Antibody Fv mutants against a Cellulomonas YdhG-like domain-containing protein

Target, the YdhG-like domain-containing protein from Cellulomonas: MARGDAPASTVEEYLDALPAADAAALRRVRDEILALVPGGDQRISYQVPCVTYRDRPLVSLSRARDHLSLHLQSPPLARALAGTVTDVRWSGATAHFTADAPPSRATLEQVVRGRIAEVDARLDARSAGRG

Starting Fv, with VH and VL each numbered sequentially: VH: QVQLVQSGAEVKKPGSSVKVSCKASGGTYTIYIVSWVRQAPGQGLEYLGEVDSPVLIANYNKKFKGRVTITADKSTSTAYMELSSLRSEDTAVYYCARSDVKDEYSLDLMEYWGQGTMVTVSS VL: DVVMTQSPLSLPVTLGQPASISCRSSQSLLDEYGYNVLNWFQQRPGQSPRRLIYKASNRDSGVPDRFSGSGSGTDFTLKISRVEAEDVGVYYCMQLFQVESTFGQGTKLEIK

All structures and outcomes described here were predicted by a structural model and, though plausible, have not been checked by experiment.

1. VH I31F replaced an isoleucine that rested against target E118 and R122. The modelled interface deteriorated sharply, and the starting design remained the parent. The mutant could not be placed reliably on the target, so no contacts explained the loss, though the ring may have been too bulky.

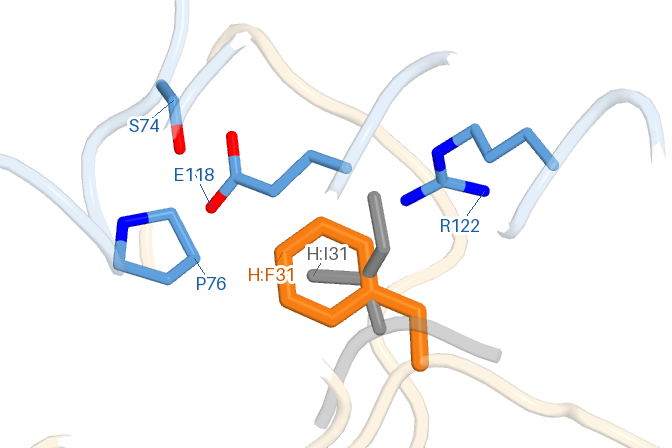
VH I31F near target S74, P76, E118 and R122, with the old side chain gray, the new one orange and target residues blue. Here and below, any dashes link polar atoms that lie close in one sampled model; the text follows the consensus of the predictions, so the two can differ.

2. VH T30R changed a threonine that only grazed target A121, R122 and A125. By the score, the mutant was level with the parent and was not kept. The arginine lay against target A125, a contact apparently worth little alone.

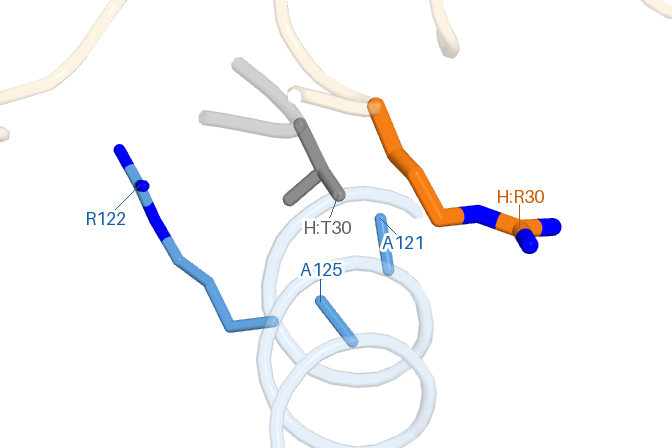
VH T30R with target A121, R122 and A125.

3. VH T30R + VH P54V + VH L109Y repeated that swap, also replacing a proline against target A117, E118 and A121 and a leucine that scarcely reached target R79. The modelled interface improved, and this mutant became the parent. VH R30 met target A125, though near the like-charged target R130, and VH V54 kept target A117 and E118. VH Y109 lay against target R79 and hydrogen-bonded to it. Since VH T30R alone had been neutral, the gain probably involved one or both of the other swaps.

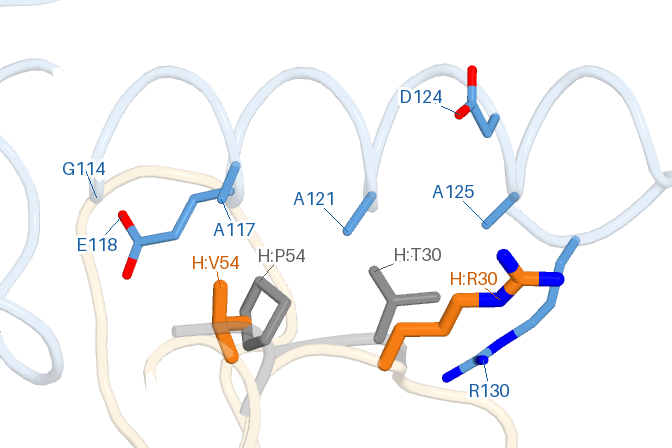
VH P54V and VH T30R with target A117, E118, A121, A125 and R130.

4. VH D52Y replaced a CDR-H2 aspartate that touched target A80 and sat close to the acidic target E118. This mutant was superior by the score and was carried forward as the parent. The tyrosine covered target P76, L77, A80 and E118 and hydrogen-bonded to the glutamate. It likely relieved charge repulsion while burying a nonpolar helical patch.

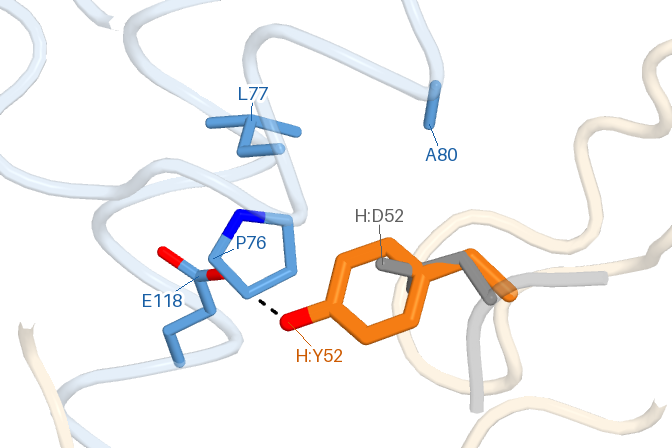
VH D52Y with target P76, L77, A80 and E118.

5. VH I57T + VH Y109W + VL V99I changed one residue on target A80 and two that hydrogen-bonded to target R79. The modelled interface held steady, and the parent stayed. VH T57 lost target A80, while VH W109 lay on target R79 without the bond. VL I99 kept its backbone bond and reached target A82. New contacts from VH Y29 to target A121 and R122 may have offset the losses.

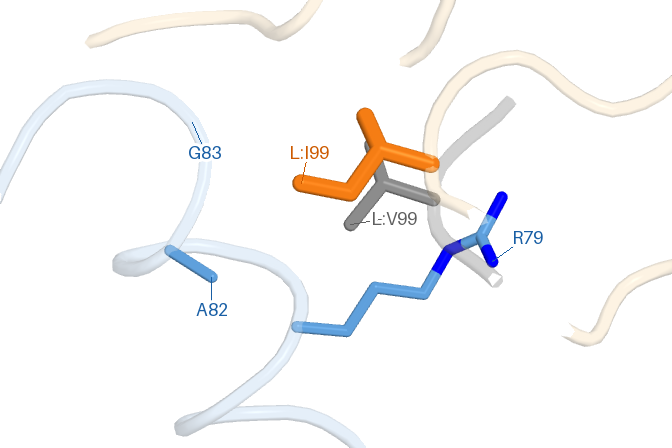
VL V99I with target R79, A82 and G83.

6. VH Y52W + VH S106M + VH Y109G + VL E32Q altered the tyrosines on the nonpolar patch and target R79, a serine skimming target P75 and P76, and a glutamate bonded to the target A93 backbone. The result was inferior to the parent by the score. VH W52 kept the bond to target E118 but lost target L77, VH M106 and VH G109 made no lasting contact, and VL Q32 bonded to target T94. Removing the ring beside target R79 was a plausible cost, though it was not isolated.

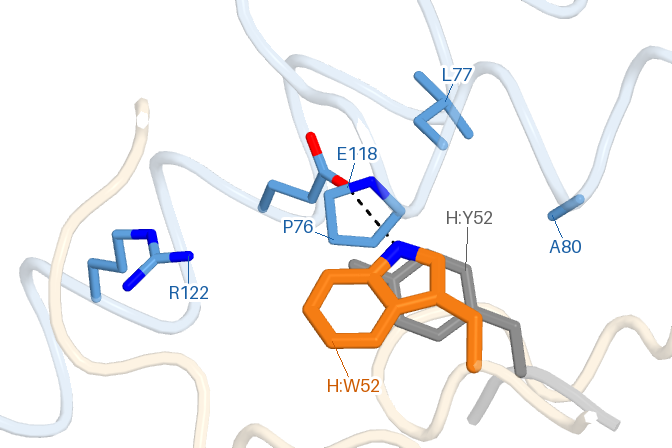
VH Y52W with target P76, L77, A80, E118 and R122.

7. VH Y52V + VH L107I + VL V99Q + VL S101Y replaced the tyrosine on the patch, a leucine on target P75 and P76, and two hydrogen-bond partners of target R79. A large deterioration of the modelled interface followed. VH V52 reached only target P76, and VH I107 only target P75. VL Q99 retained its backbone bond, whereas VL Y101 touched target R79 without bonding. Valine was probably too short to span the patch, but any of the swaps could have contributed.

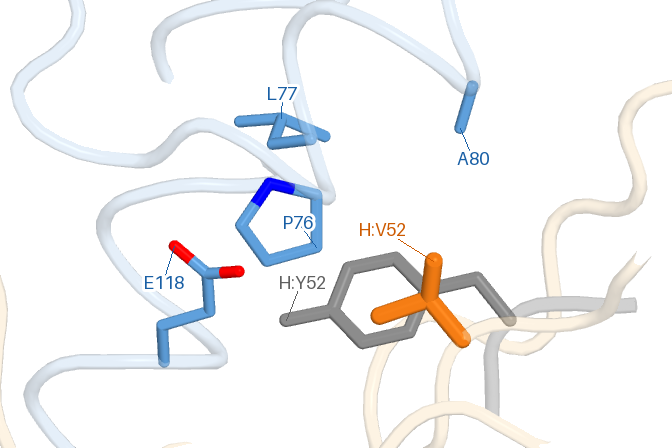
VH Y52V with target P76, L77, A80 and E118.

8. VH L107K + VL Y33F + VL V99T changed the leucine on target P75 and P76, a tyrosine on target P75 and the valine on target R79. The score did not clearly separate mutant from parent, so the parent was retained. VH K107 still touched target P75, VL F33 only brushed target Q73, and VL T99 shifted to target A82. A new hydrogen bond from VH Y105 to target Q73 perhaps compensated for the lost contacts.

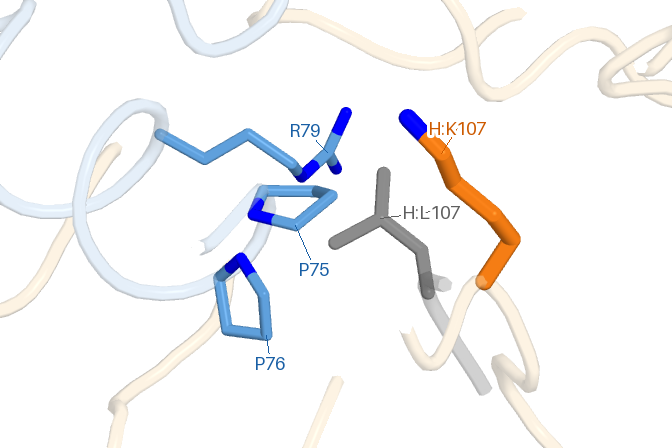
VH L107K with target P75, P76 and R79.

9. VH N59Q + VL E32Y + VL V99Q + VL S101Y replaced residues that hydrogen-bonded to target R79, A80 or A93. Relative to the parent, the modelled interface deteriorated. VH Q59 lost the bonds to the target backbone, VL Y32 met target H71, and VL Q99 reached target A82, W90 and G92. VL Y101 bonded to target R79, but VH Y109 and VL L96 no longer did. The new contacts seemingly could not make up for the disturbed network around that arginine.

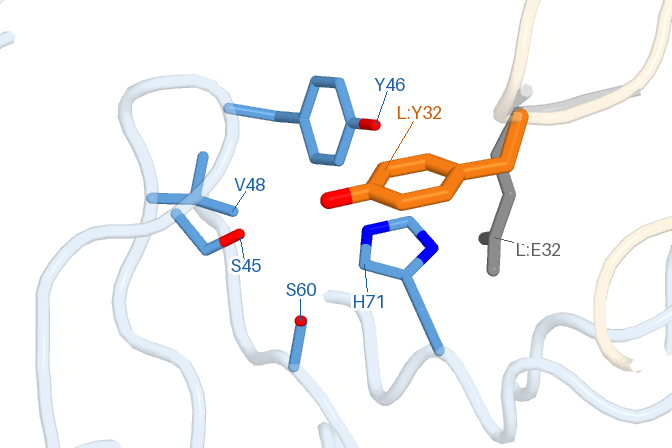
VL E32Y with target S45, Y46, V48, S60 and H71, the old binder overlaid on the new pose.

10. VH Y29R + VH I31V + VH Y109F + VL F97L changed a tyrosine grazing target R122 and A125, the isoleucine on target A121 and R122, the tyrosine bonded to target R79 and a phenylalanine just reaching it. The mutant roughly tied by the score and was set aside. VH F109 still lay against target R79, while the other new residues made little or no contact. This suggested that the hydroxyl of VH Y109 was dispensable.

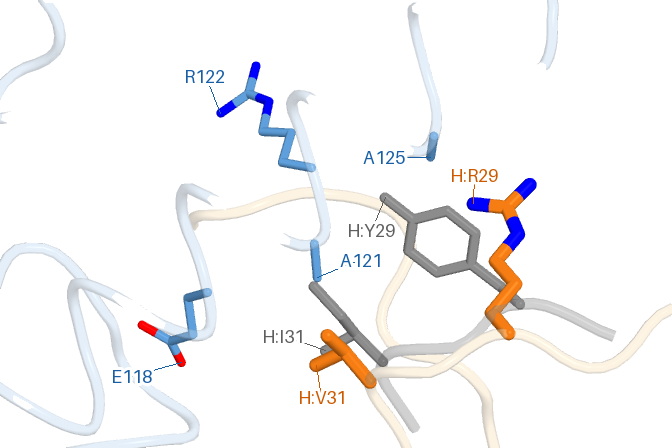
VH I31V and VH Y29R with target E118, A121, R122 and A125.

11. VL Q98E altered a CDR-L3 residue whose backbone hydrogen-bonded to target R79. The modelled interface was about as good as before, and the parent stood. The bond persisted, presumably because it did not depend on the side chain, and a salt bridge gained between VH E104 and target R122 brought no evident benefit.

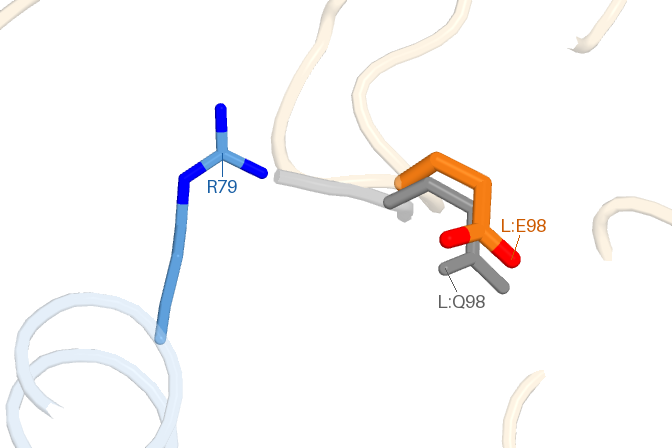
VL Q98E with target R79.

12. VH I31T + VH S106F + VL Y33P + VL S101R replaced the isoleucine on target A121 and R122, two neighbours of target P75 and the serine bonded to target R79. By the score, this mutant was far inferior to the parent. VH F106 reached target P76, but VH T31 and VL P33 had no stable contact, and VL R101 put a positive charge beside target R79. Repulsion and lost packing probably acted together.

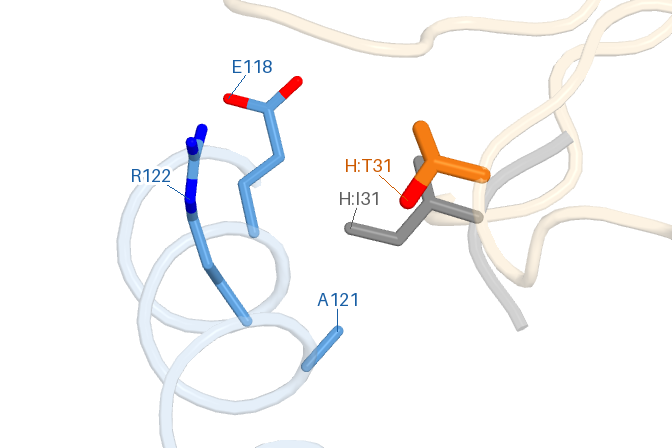
VH I31T with target E118, A121 and R122.

13. VH Y52R exchanged the tyrosine spanning target P76, L77, A80 and E118. The modelled interface deteriorated, and the swap was dropped. The arginine formed a salt bridge with target E118 and touched target L77 and A80, but lost target P76. Pairing charges appeared less valuable here than covering the whole nonpolar patch.

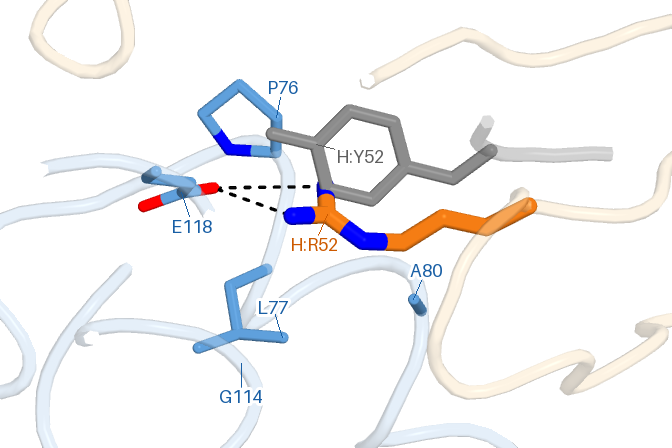
VH Y52R with target P76, L77, A80, G114 and E118.

14. VL L96S changed another residue that bonded to target R79 through its backbone. Mutant and parent were comparable by the score, and the parent remained. Serine made the same bond, suggesting that the leucine side chain had contributed little.

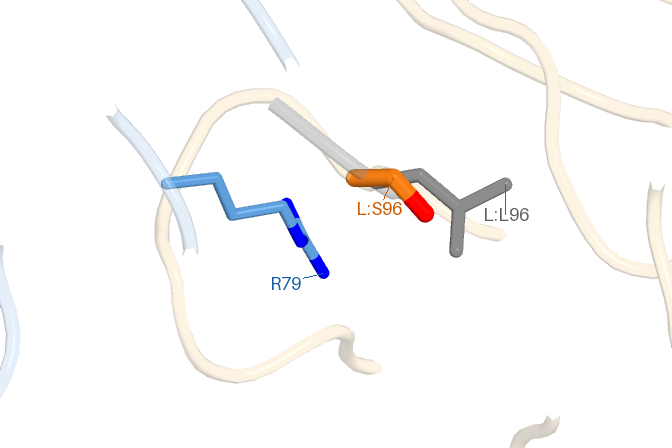
VL L96S with target R79.

15. VH Y52L + VH Y105Q + VL L96S + VL V99A replaced the tyrosine on the patch, another skimming target Q73 and P75, and two residues whose backbones bonded to target R79. The modelled interface improved over the parent, and all four swaps were kept. VH L52 covered target P76, L77 and A80 without bonding to target E118, and VH Q105 merely brushed target Q73. VL S96 retained its bond to target R79, while VL A99 kept only the packing. Elsewhere, VH I33 and VH V101 regained target P76, and VL F97 met target G92. The smaller side chains may have let neighbouring residues settle closer, although no single swap could be credited.

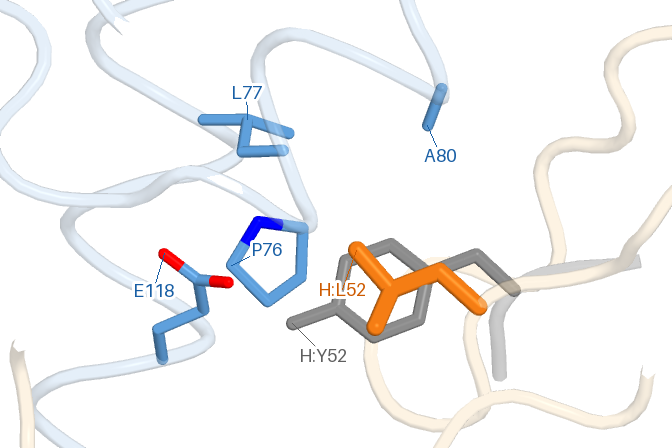
VH Y52L with target P76, L77, A80 and E118.

Mutant 15 was the best design overall, far superior to the start by the score and with a confidently predicted interface. It carried VH T30R + VH D52L + VH P54V + VH Y105Q + VH L109Y + VL L96S + VL V99A.

Final Fv: VH: QVQLVQSGAEVKKPGSSVKVSCKASGGTYRIYIVSWVRQAPGQGLEYLGEVLSVVLIANYNKKFKGRVTITADKSTSTAYMELSSLRSEDTAVYYCARSDVKDEQSLDYMEYWGQGTMVTVSS VL: DVVMTQSPLSLPVTLGQPASISCRSSQSLLDEYGYNVLNWFQQRPGQSPRRLIYKASNRDSGVPDRFSGSGSGTDFTLKISRVEAEDVGVYYCMQSFQAESTFGQGTKLEIK

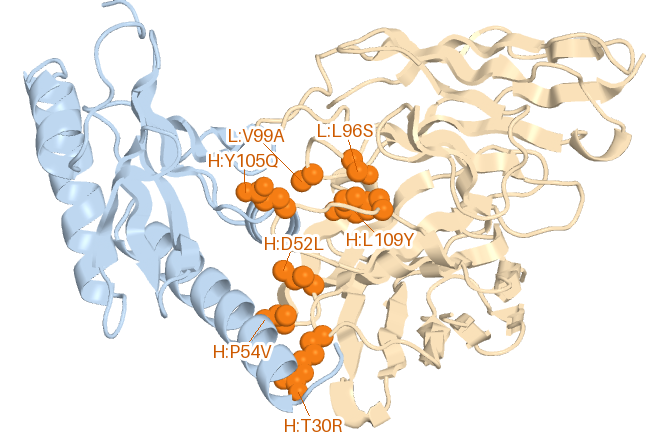
The whole final complex, with the target pale blue, the binder pale orange and side chains that differ from the start as orange spheres.

The predictions favored a binder that covered the nonpolar patch of target P76, L77 and A80 and surrounded target R79. At VH position 52, they favored an uncharged side chain reaching all three patch residues, as leucine and tyrosine did. A bond to target E118 was optional. Aspartate and arginine were inferior to tyrosine, while valine and tryptophan covered less and appeared only in inferior combinations. Nearby, modest aliphatic side chains at VH positions 31, 54 and 55 suited the target helix from G114 to A121.

Around target R79, the favored arrangement combined a salt bridge from VH E50, an aromatic ring at VH position 109, and hydrogen bonds from VH N59, VL S101 and the CDR-L3 backbone. VL positions 96, 98 and 99 tolerated different side chains. The predictions argued directly against phenylalanine at VH position 31. On the weaker evidence of combined swaps, they also disfavored glycine at VH position 109 and a bulky or positive residue at VL position 101.